# Fitting a nanobody to bacterial malate dehydrogenase

The surface this nanobody covers on bacterial malate dehydrogenase is built mostly from loops and helices. A long, largely polar loop carries an arginine, a threonine and a glutamine. Nearby lie a helix that mixes acidic and nonpolar side chains, and a patch where two leucines flank an aspartate.

Target sequence: MTLKPPVRIAVTGAAGQIAYATLFRIAGGIMLGRDQPVILQLLDLPQAQQALRGVIMEMQDCAFPLLADIFATDDPEVAFKDADIALLIGARPRTQGMERADLLHANAEIFKIQGAALNKVANRNVKVLVVGNPANTNAYIAMKSAPDIPPENFTALMRLDHHRAVS

Starting nanobody: QVQLVESGGGLVQAGGSLRLSCAASGFTFRIDAMYWYRQAPGKEREWVAAIMVVGGRPRYADSVKGRFTISRDNAKNTVYLQMNSLKPEDTAVYYCNVEAISSSGIYADYWGQGTQVTVSA

This is the structural model for those sequences.
């Protein structure tokens, strides 16, 4: 089987449980296929970097043939640099005491920041997959914050475990 | 380094009052919301009150509405819980929770160590 050139996949909220399962599926070829090597570019908070180093070591011990490289950072401009795919996991969760408007405002800020960083440093044709709920609204906000990326490249994912790979 | 320091807990008779404080320091990014939670022995942690940093109206769990008041001093990055008309069922460890959005656009939340409130019959 002839392997394709590696693609760069940025993953936000990378220290979280949803991201953890997703990283192993990507490295195993379930998301993009058995002939598609990947470079994983993991973004999370500065205080999460030690946990991410542990995840990286665990994945390196698995010796995934499709995992061409993996690194962690707390800088979105490093994480999104030249990304071909951006998987935006995590949003402001609904907590007791929040009205709908409060939740929408907090998520708008999150996805404006991430969309602007994507617009600045990602591949111009990056595919952006938004998992954090409300996923449709959050994908719209990220899209509006990234005017140089084609709008059709933004997708809301309701259930990450049922996502089919795009090649 | 982010720190949350709760204070003001103690022992009080039913019908009494206490004022809890939670001082937040070490934040380099915007605090979005501040909360009080409580956990009684053998029970799950439950939400008590919330205050949004920008324009937010205070919110309360039904069990404390009318008796507790949450407030914030933005200059001191401190949230308060004024607890009046205390009942034995208010006995719990009270926790401060602060939510923030990082400069990277990542949601984060932080918890204090808790302060014990004991209301005797």
């Amino acid at each position: 089987m002839t392997l394709k050139p590696p693609v760069r996949i940025a993953v936000t909220g990378a220290a979280g449980q949803i991201a953890y399962a997703t990283l192993f599926r990507i490295a195993g070829g379930i998301m993009l296929g058995r002939d598609q090597p990947v470079i994983l570019q993991l973004l999370d908070l500065p205080q999460a970097q030690q946990a991410l180093r542990g995840v990286i070591m665990e994945m390196q011990d698995c010796a995934f043939p499709l995992l061409a490289d993996i690194f962690a950072t707390d800088d979105p401009e490093v994480a999104f640099k030249d990304a071909d795919i951006a998987l935006l996991i995590g949003a402001r969760p609904r907590t007791q005491g929040m009205e709908r408007a409060d939740l929408l405002h907090a998520n708008a800020e999150i996805f404006k920041i991430q969309g602007a960083a994507l617009n600045k440093v990602a591949n111009r044709n990056v595919k952006v997959l938004v998992v954090g709920n409300p996923a449709n609204t959050n994908a719209y906000i990220a899209m509006k914050s990234a005017p140089d990326i084609p709008p059709e490249n933004f997708t809301a994912l309701m259930r990450l475990d049922h996502h089919r790979a795009v090649s | 380094q982010v720190q949350l320091v709760e204070s003001g807990g103690g022992l009080v008779q039913a019908g009494g009052s206490l004022r809890l404080s939670c001082a937040a320091s070490g934040f380099t990014f915007r605090i979005d919301a501040m909360y009080w939670y409580r956990q009684a022995p053998g029970k799950e942690r439950e939400w008590v009150a919330a205050i949004m940093v920008v324009g937010g109206r205070p919110r309360y769990a039904d069990s404390v509405k009318g008796r507790f008041t949450i407030s914030r001093d933005n200059a001191k990055n401190t949230v308060y819980l004024q607890m009046n008309s205390l009942k034995p069922e208010d006995t719990a460890v009270y926790y401060c929770n602060v939510e923030a959005i990082s400069s990277s656009g990542i949601y984060a939340d932080y918890w204090g160590q808790g302060t014990q409130v004991t209301v005797s019959a």

All structures and binding changes here are computed predictions, not experimental observations. Each mutant alters the nanobody and is compared with the current lead, initially the starting design. Numbering runs sequentially along each chain rather than following an antibody scheme.

## 1. Asp32Tyr

Asp32, in the binder's CDR1 loop, forms a salt bridge with target Arg92. The tyrosine mutant is predicted to behave as a severely compromised binder. It has no reliable pose, but trading a small, complementary charge for a neutral ring plausibly explains the loss.

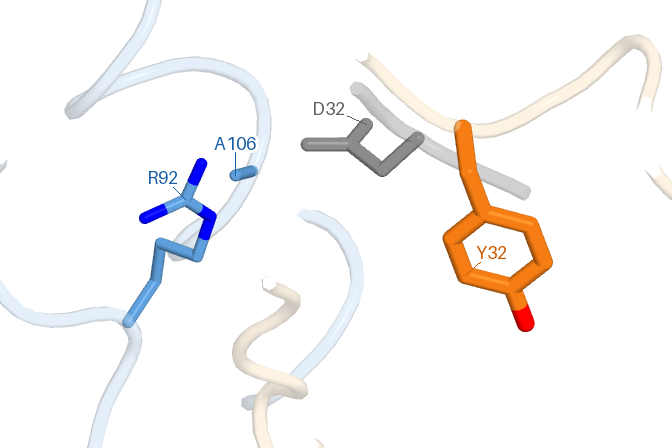
Asp32Tyr laid onto the earlier pose, with the old side chain gray, the new one orange, and target Arg92 and Ala106 blue. These views use one predicted model apiece and draw its polar contacts as dashes; the discussion ignores those that don't recur across predictions.

## 2. Tyr35Arg/Tyr107Phe

Binder Tyr35 hydrogen-bonds to target Arg92 and Thr95, while Tyr107, in CDR3, rests against target Arg92 and Pro93. With both changes in the sequence, predicted affinity is lower. The pose is uncertain, and either change could be responsible.

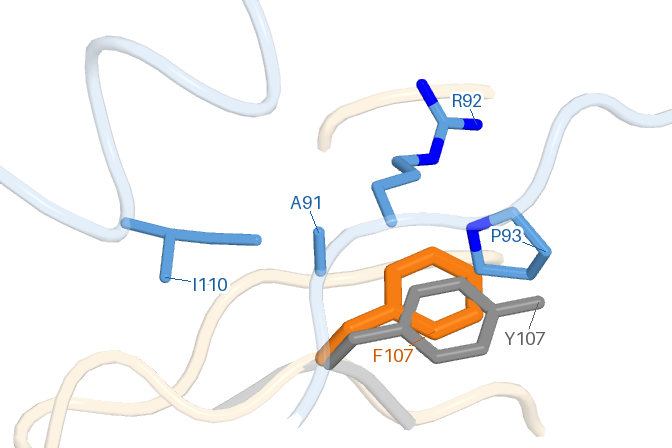
Tyr107Phe beside target Ala91, Arg92, Pro93 and Ile110.

## 3. Arg30Lys/Ser104Phe

Binder Arg30 has no steady partner, while Ser104, in CDR3, hydrogen-bonds to the backbone of target Asp74 and touches target Pro76. This mutant is expected to bind far more weakly than the current lead. Its placement is unresolved. The ring may be too bulky, though the two changes are not separated.

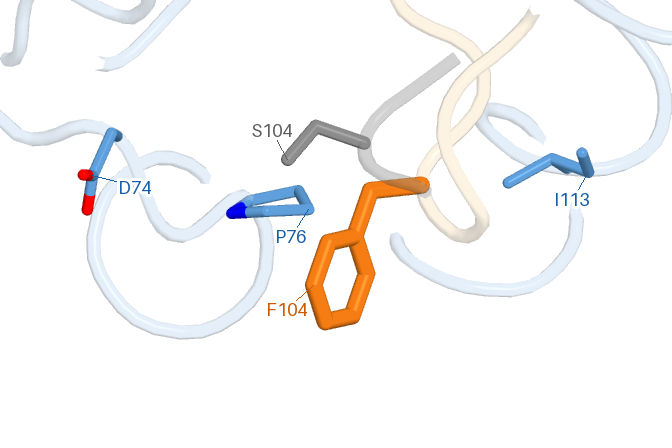
Ser104Phe near target Asp74, Pro76 and Ile113.

## 4. Arg30Lys/Asp32Asn

The same lysine now accompanies a neutral amide in place of binder Asp32, the partner of target Arg92. The pair is modelled as a much poorer binder, with no dependable pose. Asparagine keeps roughly aspartate's shape, which suggests the charge matters, although Arg30Lys may contribute.

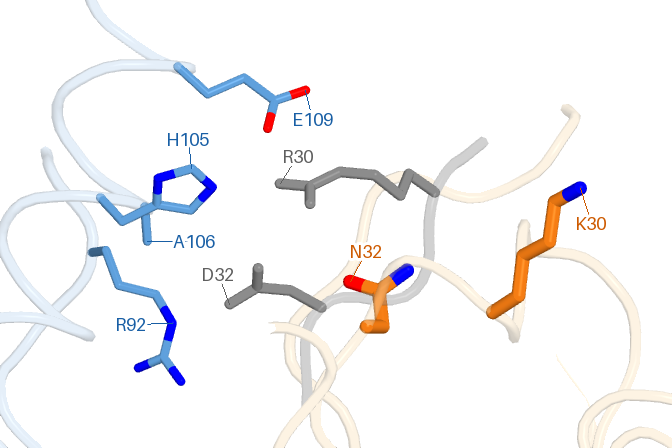
Arg30Lys/Asp32Asn laid onto the earlier pose, near target Arg92, His105 and Glu109.

## 5. Arg30Gly/Tyr107Ile

Binder Arg30 loses its side chain, and a branched one replaces the ring lying against target Arg92 and Pro93. Once both changes are in, computed affinity falls sharply. No clear pose emerges, so poorer packing and a floppier CDR1 both remain possible causes.

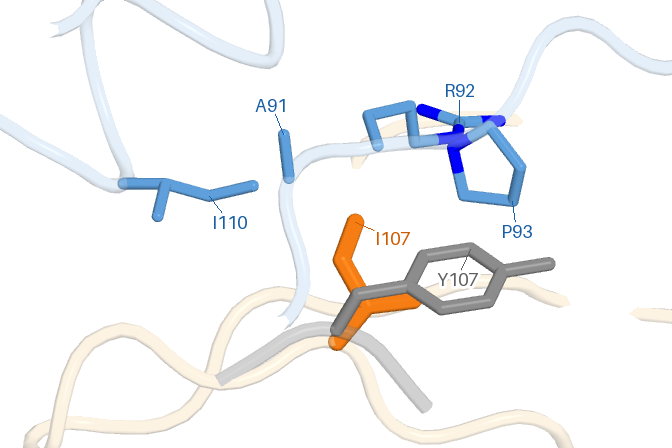
Tyr107Ile beside target Arg92, Pro93 and Ile110.

## 6. Ser104Leu

Leucine replaces the binder serine that meets target Asp74 and Pro76. This nanobody is predicted to bind far more weakly than the current lead. Its contacts are uncertain, but this single change suggests there is little room at position 104.

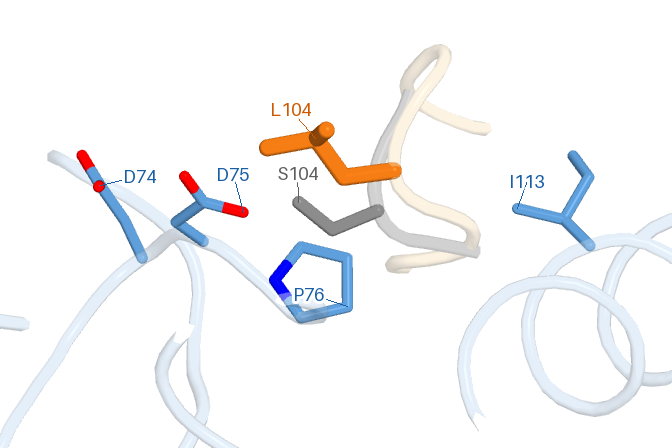
Ser104Leu near target Asp74, Asp75, Pro76 and Ile113.

## 7. Ile101Ala

Binder Ile101 lies against Ala106, Glu109 and Ile110 on the target helix. The alanine mutant is modelled as a weaker binder. No trustworthy pose is available, but a lone methyl group probably covers too little of the helix.

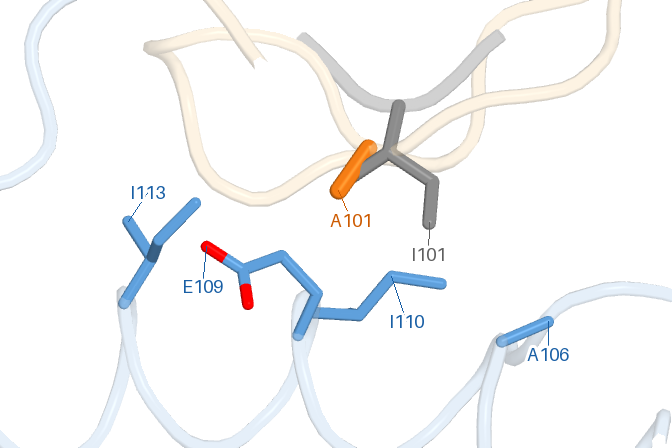
Ile101Ala facing target Ala106, Glu109, Ile110 and Ile113.

## 8. Ile101Asn/Ile106Leu

Two binder isoleucines change: Ile101 on the target helix, and Ile106 against target Leu43, Asp44 and Leu45. With both replaced, expected affinity is lower and the pose unsettled. Lost nonpolar packing at 101 would fit the alanine result, though this pair cannot apportion the effect.

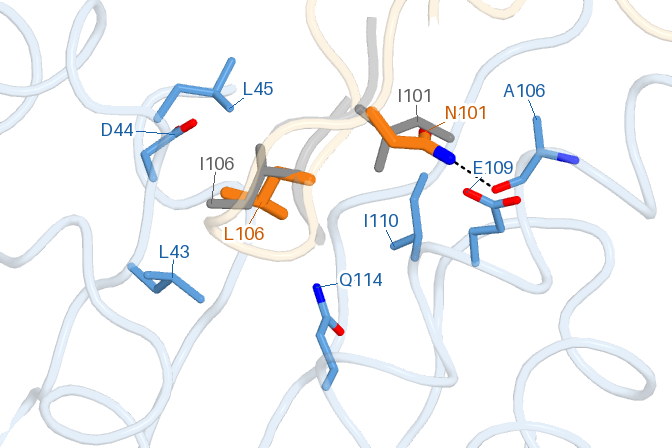
Ile101Asn/Ile106Leu with target Leu43, Leu45, Ala106 and Ile110.

## 9. Ile106Arg

Arginine takes the place of binder Ile106 on the target's leucine patch. The mutant is computed to bind more weakly than the current lead. It cannot be placed reliably, but a long, charged side chain probably suits the leucines poorly, even with target Asp44 nearby.

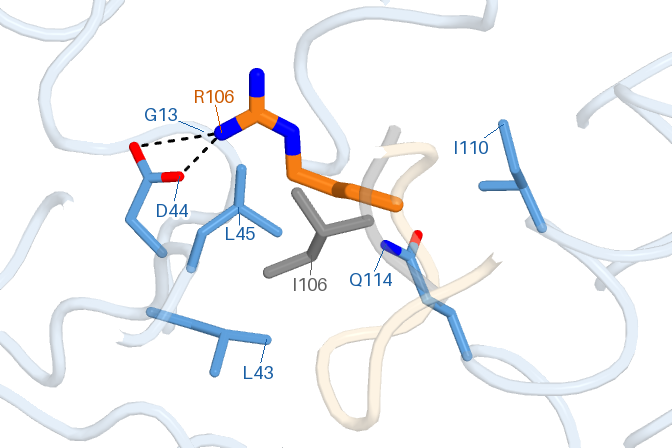
Ile106Arg near target Leu43, Asp44 and Leu45.

## 10. Ser104Glu

Binder Ser104, next to target Asp74 and Pro76, becomes glutamate. The prediction is a badly compromised binder with no settled pose. Size is again a likely problem, perhaps compounded by repulsion from the target's aspartate.

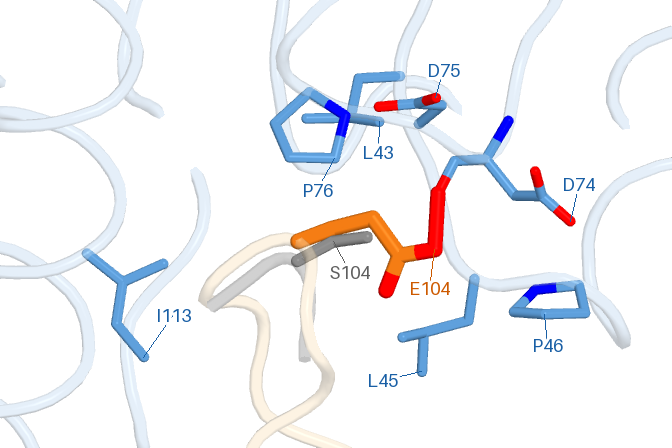
Ser104Glu near target Asp74, Asp75 and Pro76.

## 11. Ser104Ala/Ile106Leu

One change removes the binder hydroxyl that bonds to the backbone of target Asp74, and the other reshapes the side chain on the leucine patch. With both in place, predicted affinity is far higher, and this mutant becomes the current lead.

Binder Ala104 loses the hydrogen bond but still touches target Pro76, and binder Leu106 keeps target Leu43, Asp44 and Leu45. Elsewhere, binder Arg57 gains a salt bridge to target Glu99. The pair may seat CDR3 more comfortably, but neither change can take the credit alone.

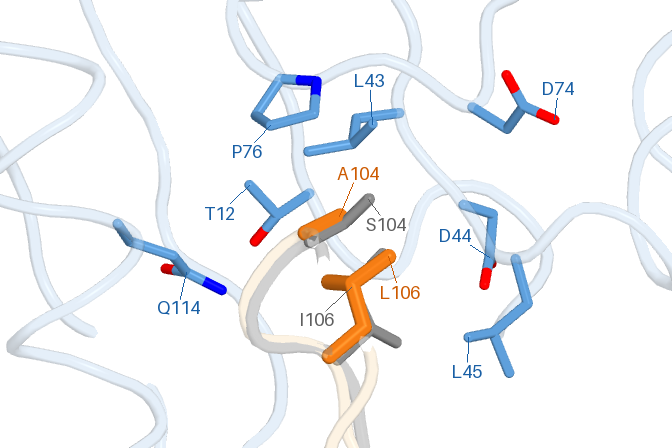
Ser104Ala/Ile106Leu with target Leu43, Asp44, Leu45, Asp74 and Pro76.

## 12. Val54Pro/Gly55Ser

In the binder's CDR2, Val54 only grazes target His105, and Gly55 has no lasting contact. This mutant is expected to bind more strongly than the current lead, and both changes are carried forward.

The proline now packs against His105, and the serine brushes target Asp102. Binder Tyr35 trades its hydrogen bond to target Arg92 for one to the backbone of target Gln96, while binder Glu99 gains one to target Thr95. Closer packing and a stiffer CDR2 could both help.

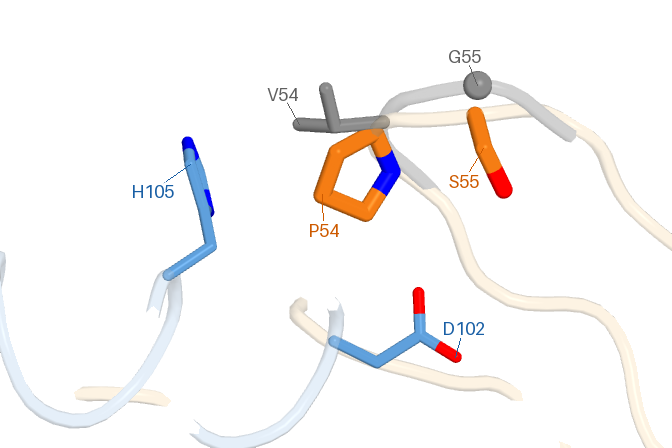
Val54Pro/Gly55Ser beside target Asp102 and His105.

## 13. Ala104Lys/Tyr107Val

Binder Ala104 touches target Pro76, and binder Tyr107 covers target Arg92 and Pro93. The double mutant is modelled as a far weaker binder.

Lysine still reaches Pro76, while valine keeps Arg92 but swaps Pro93 for target Ile110. Binder Glu99 loses its salt bridge to target Arg92 and its bond to Thr95, and binder Leu106 leaves target Asp44. Added bulk at 104, the missing ring, or both may displace CDR3.

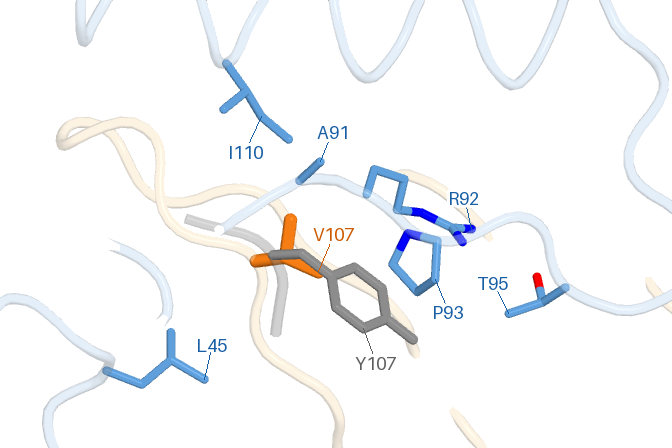
Tyr107Val among target Arg92, Pro93, Thr95 and Ile110.

## 14. Glu99Gln

The binder's Glu99 lies against target Arg92, forms a salt bridge with it, and hydrogen-bonds to target Thr95. Once glutamine is in the sequence, computed affinity is higher, making this the current lead.

Gln99 packs against and hydrogen-bonds to both residues. Binder Tyr35 gains packing with Thr95, although binder Arg57 loses its bridge to target Glu99. An amide both donates and accepts hydrogen bonds and is cheaper to bury than a charge, which may pay off when binder Asp32 already pairs with the arginine.

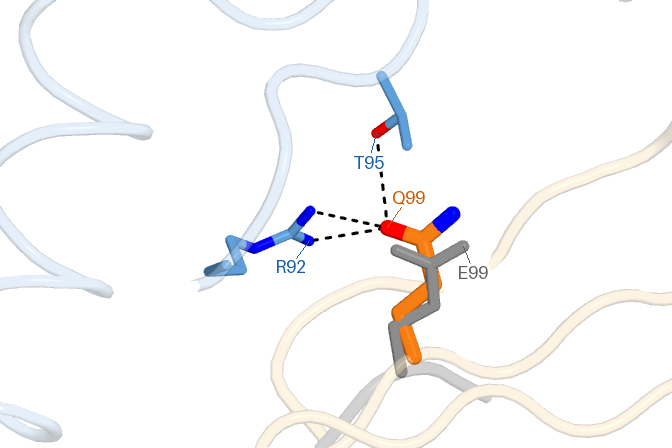
Glu99Gln with target Arg92 and Thr95.

## 15. Tyr35Lys/Leu106Val

Binder Tyr35 packs against and hydrogen-bonds to target Thr95 and Gln96, while binder Leu106 covers the leucine patch. This mutant is predicted to be about equivalent to the current lead, so neither change is kept.

Lysine preserves both hydrogen bonds without the ring's packing, and valine holds the two target leucines but not Asp44. Binder Tyr37 gains packing and a hydrogen bond with target Gln96, which may offset those losses.

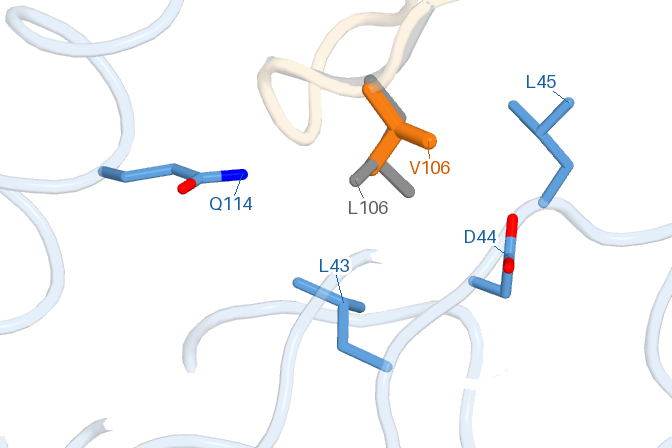
Leu106Val beside target Leu43, Asp44, Leu45 and Gln114.

## 16. Leu106Lys

Lysine replaces the binder leucine resting on target Leu43, Asp44 and Leu45. With this change, expected affinity is far lower, and the current lead stays.

The lysine touches target Gly13 and Leu45, forming no salt bridge with Asp44. Binder Ala104 picks up target Leu43, while binder Tyr35 loses packing with target Thr95. As with arginine, putting charge against this patch appears costly.

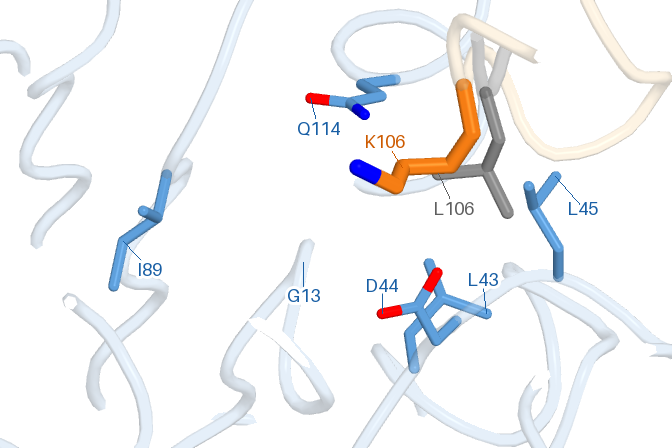
Leu106Lys near target Gly13, Leu43, Asp44 and Leu45.

## The final design and what the target wants

The best design carries Val54Pro/Gly55Ser/Glu99Gln/Ser104Ala/Ile106Leu. Its interface is modelled with confidence, and it is predicted to bind far better than the starting nanobody.

Final sequence: QVQLVESGGGLVQAGGSLRLSCAASGFTFRIDAMYWYRQAPGKEREWVAAIMVPSGRPRYADSVKGRFTISRDNAKNTVYLQMNSLKPEDTAVYYCNVQAISSAGLYADYWGQGTQVTVSA

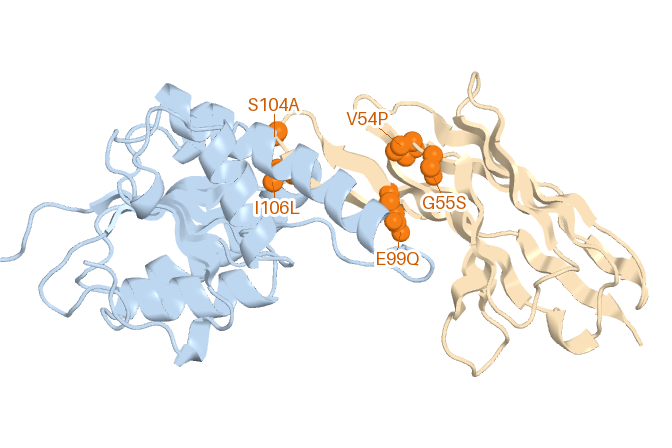
The final complex, with the target pale blue, the binder pale orange, and side chains that differ from the start as orange spheres.

Around target Arg92 and Thr95, the predictions favor a binder with aspartate at 32 and neutral glutamine at 99. Tyrosine at 107 looks worth keeping, although it is only ever replaced alongside another change. Binder position 35 supplies hydrogen bonds to the same loop, which tyrosine and lysine can both make.

Along the rest of CDR3, they favor nonpolar side chains of suitable size: isoleucine at 101 against the target helix, leucine or perhaps valine at 106 on the leucine patch, and a small residue such as alanine at 104 beside target Pro76. In CDR2, Pro54 and Ser55 are favored as a pair. Binder Trp47, Met52 and Arg59 also hold the long target loop, but their preferences are untested.

The predictions argue against bulky side chains at 104, positive charge at 106, trimming the side chain at 101, and giving up the acid at 32.